# An antibody Fv against a bacterial DUF4160 domain-containing protein

The binder covers a surface of this bacterial DUF4160 domain-containing protein formed by its N-terminus, neighboring strands and loops, and a helix near its C-terminus. All structures and binding outcomes described here are computed, not measured.

Target: MAKVLREQGFRAVVYPNDHRPAHVHVIEAESEAVFDLHCPGGPPALRENYGFSRQDLRKIETILSRQITDICERWRAIHGAA

Starting Fv: VH: EVQLVESGGGLVQPGGSLRLSCATSGYTSNIIYTHWVRQAPGKGLEWVASIDTYDGETNYNQRFKGRFTISLDKSKRTAYLQMNSLRAEDTAVYYCASEDADGNSYWGQGTLVTVSS VL: DIQMTQSPSSLSASVGDRVTITCRASQSISLIRGKLLHWYQQKPGKAPKVLISYADKLQSGVPSRFSGSGSGTDFTLTISSLQPEDFATYYCQHDDAELWTFGQGTKVEIK

Modelled complex:
């Protein structure tokens, strides 16, 4: 799997052989969330949450939104068009 | 078929330096990471470092921080491991390994580094 | 960092036996889509070879007698009917997209 972002202790990763639509897994310690990216311009949307607080999810959304163009380009480089 | 070939191993004195190379040949859709992994004689596998082929970001096993440097020359499809201040305990076979976008893993056959007076 | 502990360190078994190797992570490594745990086989003088990815995904070309299971901190590699070519050392490995961590290995010897 490929790390596409690390910020404020959060890691966003992309799995190999993953299916569309474009998404990332966000991990910190034992918590995990899945966000649909809605490439190319977002907005990222929460799909699943395991263990993150509402405050953490808002931070994650902000981080992903700010970097959405770069994240979507990395998704395309890995898997092709979203 | 993807092939990885390590080179640059050999005998070196303690305190010396050595640069290993990992050349990639064959077709692949997208190599994402290249890693170095070592194995001392009769011992287990120990991860050394990785490099992200997209942005050049590096990660290191803390045991080697400051002594070993991983790098990549995309035009030559070759990764490098620069090893400085070598010690007897750095004696090992050094493997390179790569991961692609389809989840495939590729390993070279290793190059032996011997650190001895 | 997460430590990976394998058990047993070595074992001796006969052809046809069912062999089980365990790997314990120092903290949970399970994720929604998979477990960040891979299994490798290494024969003497050869490079390691990936057998199983994400705890239970058998790699292409690997015989079906190999299987993996587990979640959280506890993971298992099983060889359902040991063959002479399975004499090797087996490693578990954690991949968190930044660091790799190997278990210490389990040597499987044929009686």
């Amino acid at each position: 799997m490929a790390k596409v972002l690390r910020e404020q202790g959060f890691r966003a990763v992309v799995y190999p052989n993953d299916h569309r639509p474009a998404h990332v897994h966000v991990i910190e310690a034992e918590s995990e969330a899945v966000f649909d990216l809605h490439c190319p311009g977002g907005p990222p949307a929460l799909r699943e949450n395991y263990g993150f607080s509402r405050q953490d999810l808002r931070k994650i959304e902000t981080i992903l939104s700010r970097q959405i163009t770069d994240i979507c380009e990395r998704w395309r480089a890995i898997h092709g068009a979203a | 078929e993807v092939q990885l070939v390590e080179s640059g191993g050999g005998l070196v004195q303690p305190g010396g330096s050595l640069r290993l190379s990992c050349a990639t040949s064959g077709y692949t859709s997208n190599i994402i990471y290249t890693h170095w992994v070592r194995q001392a004689p009769g011992k287990g596998l120990e991860w050394v470092a990785s490099i992200d082929t997209y942005d050049g970001e590096t990660n290191y096993n803390q045991r080697f921080k400051g002594r070993f440097t991983i790098s990549l020359d995309k035009s030559k499809r070759t990764a490098y491991l620069q090893m400085n201040s070598l010690r007897a305990e750095d004696t090992a076979v050094y493997y390179c390994a790569s991961e692609d976008a389809d989840g495939n893993s590729y390993w070279g056959q290793g190059t032996l580094v011997t650190v001895s007076s | 960092d997460i430590q990976m502990t394998q058990s047993p360190s070595s074992l001796s078994a006969s052809v046809g036996d069912r062999v089980t190797i365990t790997c314990r992570a120092s903290q949970s490594i399970s994720l929604i889509r998979g477990k960040l745990l891979h299994w490798y086989q290494q024969k003497p003088g050869k490079a390691p070879k990936v057998l199983i990815s994400y705890a239970d995904k058998l790699q292409s070309g690997v015989p079906s007698r190999f299987s993996g299971s587990g979640s959280g901190t506890d993971f298992t590699l099983t060889i359902s009917s040991l063959q002479p070519e399975d004499f090797a050392t087996y490693y578990c490995q954690h991949d968190d997209a930044e660091l790799w961590t190997f278990g210490q290995g389990t040597k499987v010897e044929i009686k």

Numbering is sequential along each chain. Each candidate is made from, and compared with, the parent sequence, meaning the best design so far.

## CDR-H2 and the target helix

The first candidate changes heavy-chain Tyr54 to Phe and light-chain Leu36 to Gln. The tyrosine lies against target Arg74 and Ala77, and the leucine against target Met1. The calculation strongly disfavors the pair. No reliable pose emerges, although a polar amide plausibly suits methionine less well than leucine does.

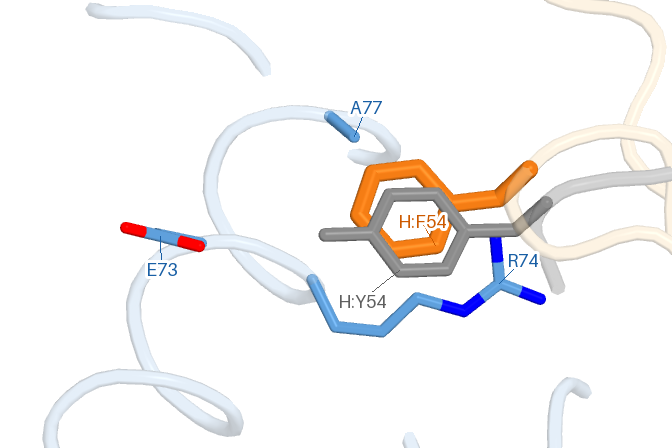
Heavy-chain Tyr54 to Phe near target Glu73, Arg74 and Ala77, with the old side chain gray, the new one orange and the target blue. The close-ups each come from a single predicted structure, whose polar contacts are dashed; the description keeps to bonds found in a majority of the models.

Heavy-chain Asp52 to Phe and Glu57 to Asn replace acids that pair with target Arg74 and Lys3, respectively. This candidate is expected to be a much weaker binder. Its placement is uncertain, perhaps because neither replacement can form a salt bridge.

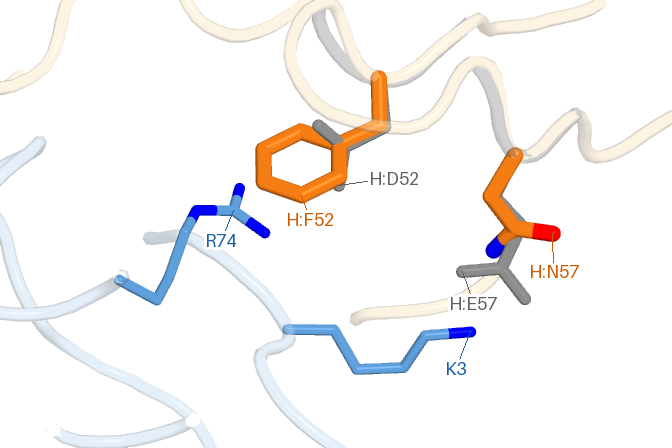
Heavy-chain Asp52 to Phe and Glu57 to Asn, overlaid on the parent pose, with target Lys3 and Arg74.

Heavy-chain Tyr54 to Phe, at target Arg74 and Ala77, is next combined with light-chain Tyr54 to Glu. The light-chain tyrosine hydrogen-bonds to the target Met1 backbone and rests on Pro16. The result is strongly disfavored, with no dependable model of the complex. Phenylalanine has not been tested alone, so either substitution could be responsible.

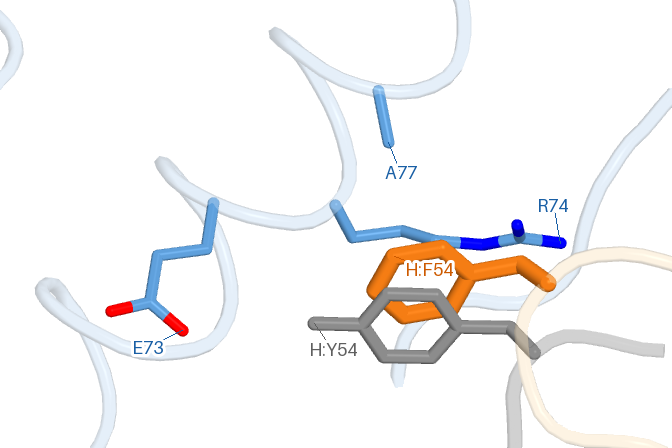
Heavy-chain Tyr54 to Phe with target Glu73, Arg74 and Ala77.

Heavy-chain Tyr54 to Ile, at the same helix contact, accompanies heavy-chain Asp102 to Glu in CDR-H3, where the aspartate makes a backbone hydrogen bond with target Asn17. The calculation favors this candidate, which becomes the parent sequence. Ile54 meets target Ala77 and Ile78, and Glu102 keeps the hydrogen bond. Light-chain Asp96 gains a salt bridge to target Arg6, while light-chain Glu98 loses one to Lys3. A branched hydrocarbon may suit this nonpolar part of the helix, but the effects cannot be separated.

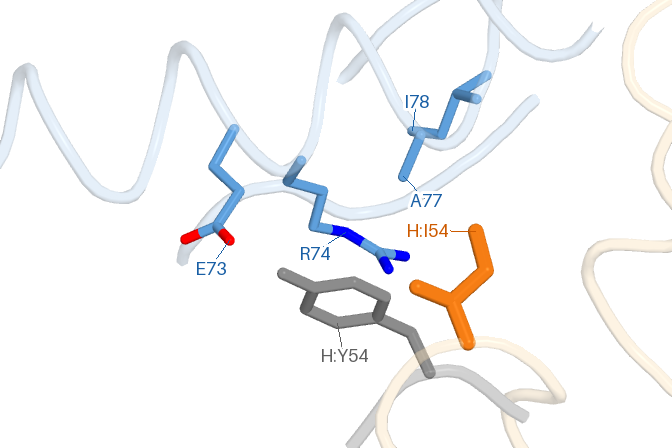
Heavy-chain Tyr54 to Ile with target Glu73, Arg74, Ala77 and Ile78.

## CDR-L1 and the target strands

Light-chain Ile32 to Arg is paired with light-chain Leu99 to Tyr. The isoleucine contacts target Glu32 and Tyr50, with a backbone hydrogen bond to the former; the leucine only grazes target Arg6. A much weaker binder is predicted. Arg32 keeps the hydrogen bond and the Tyr50 contact, Tyr99 finds no lasting partner, and light-chain Asp96 loses a backbone hydrogen bond to target Arg6. These modest shifts do not explain so large a drop.

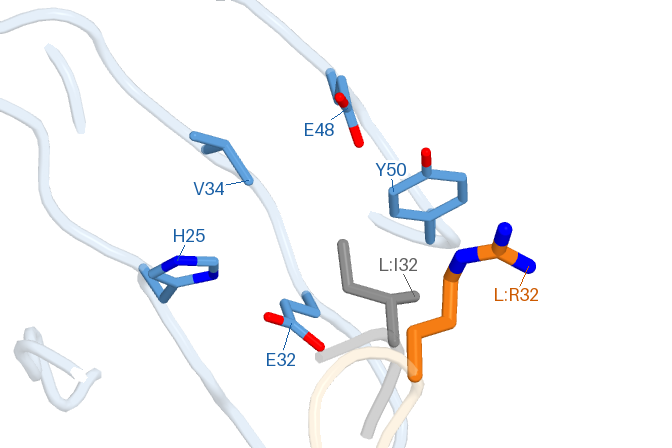
Light-chain Ile32 to Arg with target His25, Glu32, Val34, Glu48 and Tyr50.

Light-chain Ile32 to Arg, again at target Glu32 and Tyr50, now comes with light-chain Gly34 to Leu, where the glycine has no consistent contact. This candidate is expected to be a stronger binder and becomes the parent sequence. Arg32 retains only Tyr50, whereas Leu34 reaches target Met1, Tyr15 and Pro16. Since arginine appears in both outcomes, filling this hydrophobic patch is the likelier source of the gain, though leucine is not tested alone.

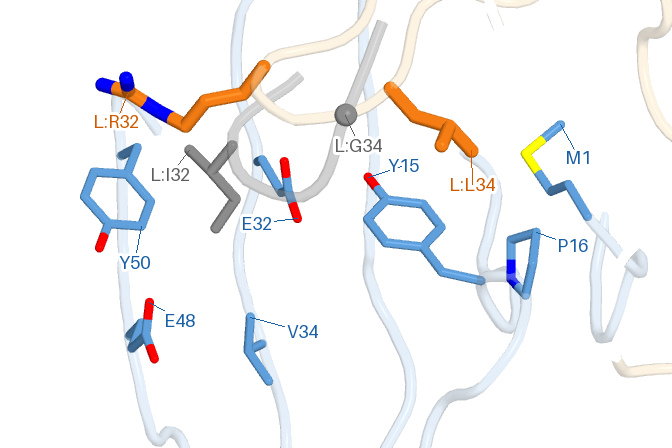
Light-chain Ile32 to Arg and Gly34 to Leu with target Met1, Tyr15, Pro16, Glu32 and Tyr50.

## Around target Lys3 and Arg74

Heavy-chain Ile32 to Pro alters a CDR-H1 residue now touching target Ile78, while light-chain Glu98 to Ala alters a CDR-L3 residue that lies against target Lys3 and pairs with Arg6. The combination is heavily disfavored by the calculation. Pro32 contacts target Ala2 instead, Ala98 has no stable partner, and heavy-chain Ile54 leaves the helix. Lost charge pairing and a reshaped loop could both contribute.

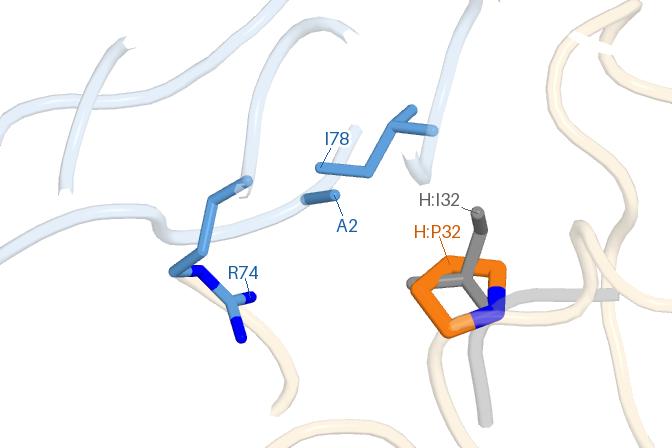
Heavy-chain Ile32 to Pro with target Ala2, Arg74 and Ile78.

Heavy-chain Asp52 to Trp and light-chain Glu98 to Trp replace the partners of target Arg74 and Arg6. The expected result is a weaker binder. Trp52 spreads over target Lys3, Arg74 and Ile78, and Trp98 over Lys3, Leu5, Arg6, Arg11 and Val13, but light-chain Leu34 loses target Met1 and Pro16. Broad aromatic contact apparently does not repay the lost salt bridges and packing.

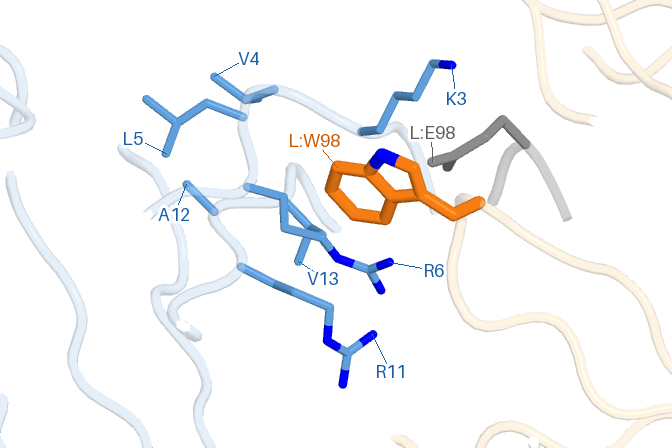
Light-chain Glu98 to Trp with target Lys3, Leu5, Arg6, Arg11 and Val13.

Heavy-chain Asp52 to Gln and Asp55 to Gln exchange acids that both pair with target Arg74 for amides. The calculation strongly disfavors them. Gln52 hydrogen-bonds to the target Lys3 backbone and Gln55 to Arg74, while light-chain Leu34 again loses target Met1 and Pro16. Neutral hydrogen bonds seem a poor replacement for charge here.

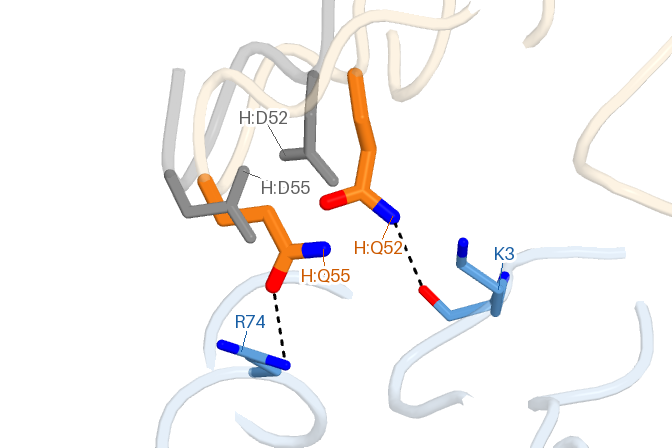
Heavy-chain Asp52 to Gln and Asp55 to Gln with target Lys3 and Arg74.

Another candidate carries heavy-chain Tyr33 to Phe and light-chain Leu34 to Ile. The tyrosine touches target Ala2 and hydrogen-bonds to the Lys3 backbone; the leucine covers target Met1, Tyr15 and Pro16. Predicted binding is much weaker. No convincing pose is found, and either the missing hydroxyl or isoleucine's different branching may matter.

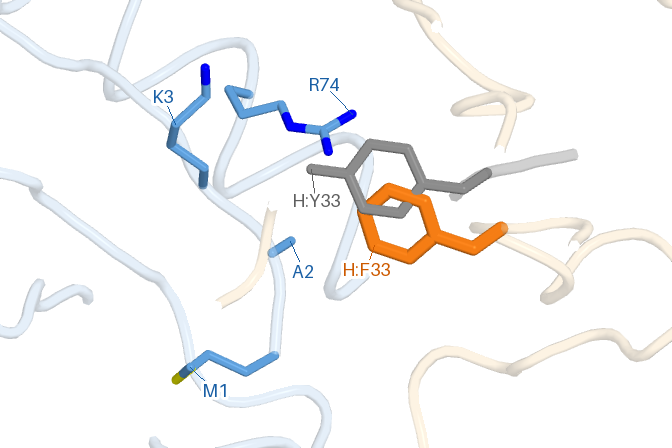
Heavy-chain Tyr33 to Phe with target Met1, Ala2, Lys3 and Arg74.

## CDR-L1 and CDR-H1 across the interface

Light-chain Arg33 to His changes a residue that touches target Tyr15 and pairs with Glu32, and light-chain Ala97 to Leu enlarges one beside target Met1 and Ala2. This pair is disfavored. His33 hydrogen-bonds to target Glu32 and meets Tyr50, and Leu97 touches Met1 and Val13. Light-chain Leu34 loses target Met1 and Pro16, and light-chain Asp96 its bridge to Arg11, suggesting that the neighbors are displaced.

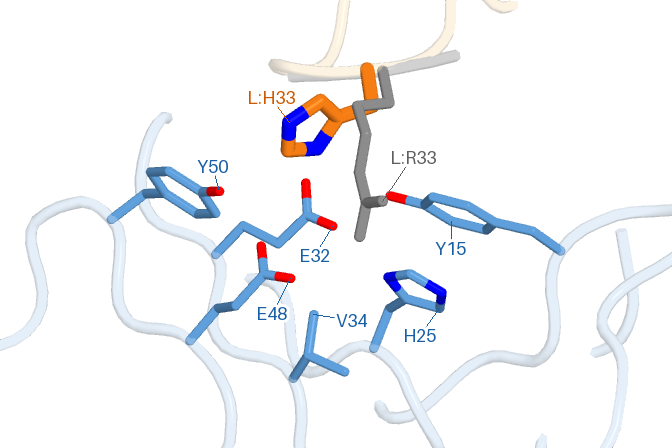
Light-chain Arg33 to His with target Tyr15, His25, Glu32 and Tyr50.

Heavy-chain Glu102 to Asp shortens a side chain touching target Asn17, alongside light-chain Arg32 to Pro at target Tyr50. Expected binding is essentially unchanged, and the parent sequence is kept. Asp102 only brushes target Pro16 and Asn17, while Pro32 and light-chain Arg33 both contact target Glu32 and Tyr50. These gains may offset losses at target Pro16 and Arg11, and a positive charge at light-chain position 32 appears dispensable.

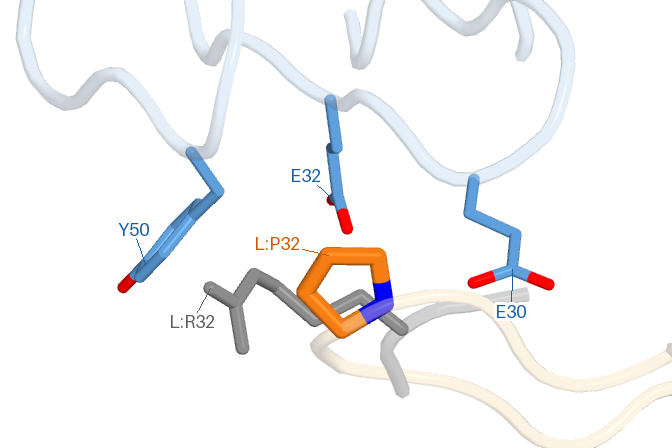
Light-chain Arg32 to Pro with target Glu30, Glu32 and Tyr50.

Heavy-chain Tyr33 to Glu and light-chain Arg32 to Glu place acids at the contacts with target Ala2 and Lys3 and with target Tyr50, respectively. This candidate is expected to bind far more weakly, and its pose is unresolved. Loss of the tyrosine, or repulsion near target Glu32, could account for this.

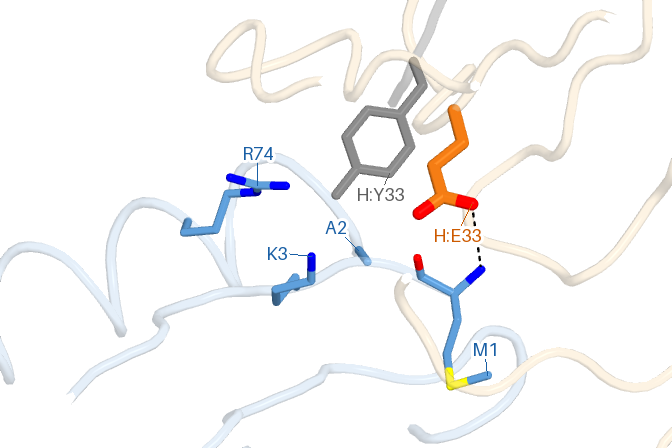
Heavy-chain Tyr33 to Glu with target Met1, Ala2, Lys3 and Arg74.

Heavy-chain Ile32 to Leu and Ile54 to Pro involve residues that share target Ile78, with Ile54 also touching Ala77. Both replacements are nonpolar, yet the calculation strongly disfavors the pair. No trustworthy pose results; proline may distort CDR-H2, or leucine may fit poorly.

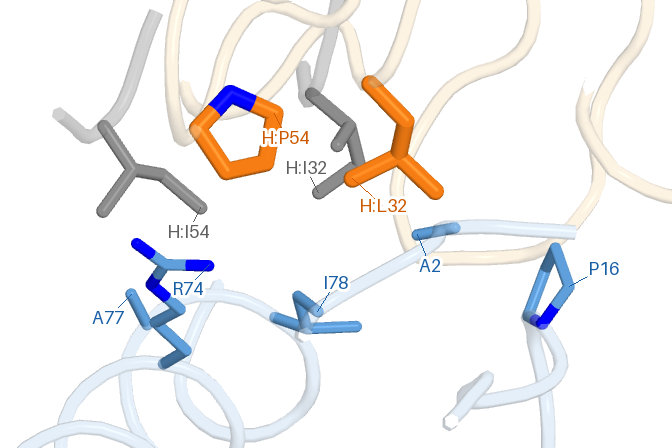
Heavy-chain Ile32 to Leu and Ile54 to Pro with target Ala2, Pro16, Arg74, Ala77 and Ile78.

Light-chain Leu31 to Asp and Asp96 to Gly replace, respectively, a contact with target Tyr15 and Ile27 and a salt bridge to target Arg11. A far weaker binder is expected. The complex cannot be modelled reliably, plausibly because a charge lands on a hydrophobic patch while an ion pair disappears.

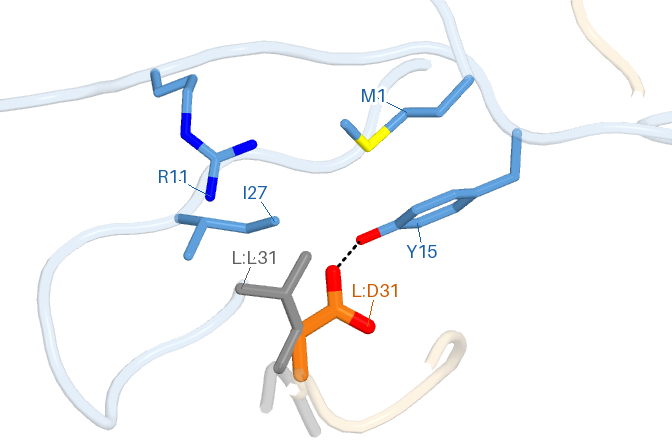
Light-chain Leu31 to Asp with target Met1, Arg11, Tyr15 and Ile27.

## CDR-H3, CDR-L2 and the target N-terminus

Heavy-chain Ile32 to Val trims the residue on target Ile78, and heavy-chain Glu99 to Gln neutralizes one with no persistent contact. The calculation favors the candidate, making it the parent sequence. Val32 touches both target Ala2 and Ile78, while Gln99 just grazes Met1. Heavy-chain Ala101 trades target Ile78 for a backbone-to-backbone hydrogen bond with Met1, and heavy-chain Glu102 engages Pro16 and the Asn17 backbone. Either substitution might let CDR-H3 settle more closely.

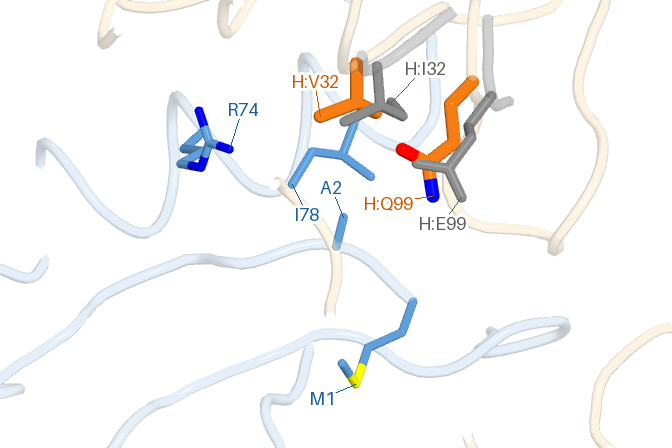
Heavy-chain Ile32 to Val and Glu99 to Gln with target Met1, Ala2, Arg74 and Ile78.

Heavy-chain Ala101 to Trp and light-chain Tyr54 to Phe both affect residues hydrogen-bonded to the target Met1 backbone; the tyrosine also rests on Pro16. The candidate is expected to be a weaker binder. Trp101 keeps its bond and contacts target Val14 through Asn17, Ile78 and His79, but heavy-chain Val32, Tyr33 and Glu102 lose packing. Phe54 retains only Pro16. Crowding and the missing hydroxyl are both possible causes.

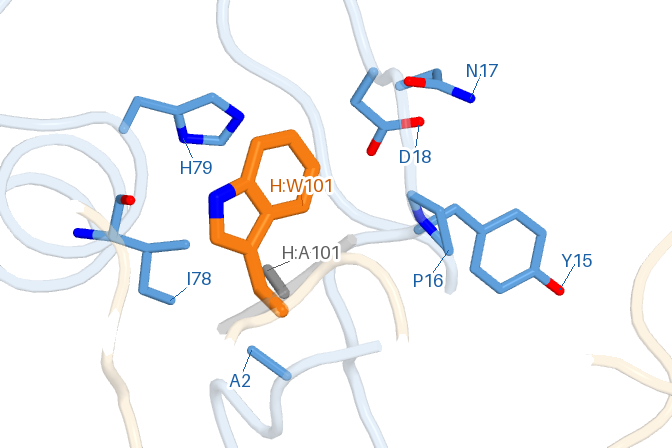
Heavy-chain Ala101 to Trp with target Tyr15, Pro16, Asn17, Ile78 and His79.

Light-chain Arg32 to His, at target Tyr50, is combined with light-chain Tyr54 to Met, at target Met1 and Pro16. The pair is strongly disfavored. His32 keeps Tyr50 and adds a backbone hydrogen bond with target Glu32. Met54 touches target Met1 and Tyr15 without hydrogen bonding, and light-chain Leu34 loses Met1. Every replacement of this tyrosine occurs in a disfavored pair, suggesting that its bond to the backbone matters.

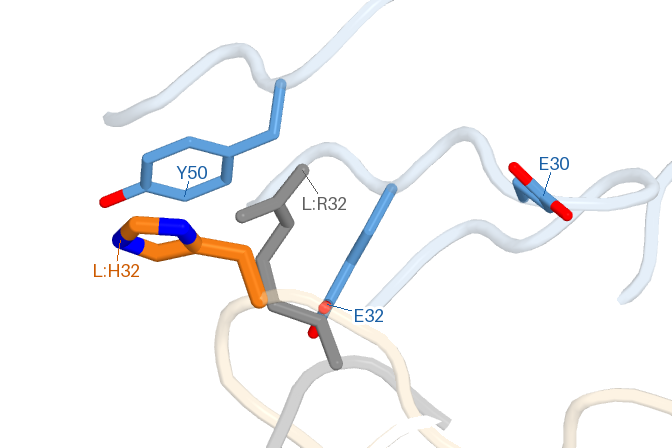
Light-chain Arg32 to His with target Glu30, Glu32 and Tyr50.

## The resulting interface

The best design carries heavy-chain Ile32 to Val, Tyr54 to Ile, Glu99 to Gln and Asp102 to Glu, with light-chain Ile32 to Arg and Gly34 to Leu. It is expected to be a much stronger binder than the starting Fv, and its interface is predicted with confidence.

Best design: VH: EVQLVESGGGLVQPGGSLRLSCATSGYTSNIVYTHWVRQAPGKGLEWVASIDTIDGETNYNQRFKGRFTISLDKSKRTAYLQMNSLRAEDTAVYYCASQDAEGNSYWGQGTLVTVSS VL: DIQMTQSPSSLSASVGDRVTITCRASQSISLRRLKLLHWYQQKPGKAPKVLISYADKLQSGVPSRFSGSGSGTDFTLTISSLQPEDFATYYCQHDDAELWTFGQGTKVEIK

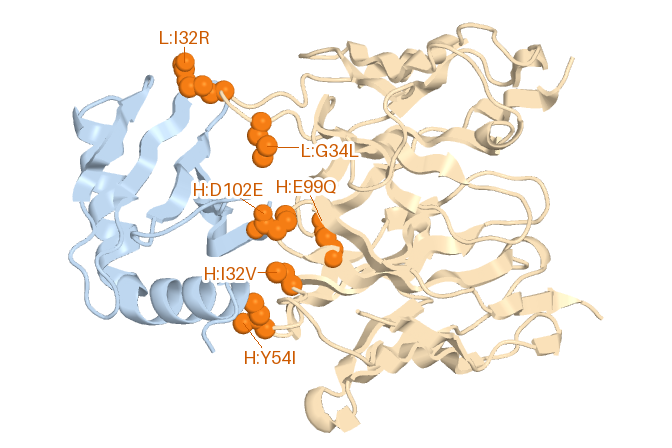
The whole complex, with the target pale blue, the binder pale orange and side chains that differ from the start as orange spheres.

The predictions favor a binder that encloses the target's N-terminus. Heavy-chain Tyr33 and Ala101 and light-chain Tyr54 hydrogen-bond to the backbone there, while light-chain Leu31, Leu34, Leu36 and Ala97 supply nonpolar contact across target Met1, Ala2, Tyr15, Pro16 and Ile27. At the helix, the favored design sets branched aliphatic residues, heavy-chain Val32 and Ile54, against target Ile78. Acids are preferred opposite the basic residues: heavy-chain Asp52 and Asp55 for target Arg74, heavy-chain Glu57 for Lys3, and light-chain Asp96 and Glu98 for Lys3, Arg6 and Arg11.

Although substitutions are tested only in pairs, the predictions argue against neutralizing those acids, replacing the hydrogen-bonding tyrosines, putting polar groups on the hydrophobic patches, or adding bulk that gains contacts at the expense of its neighbors.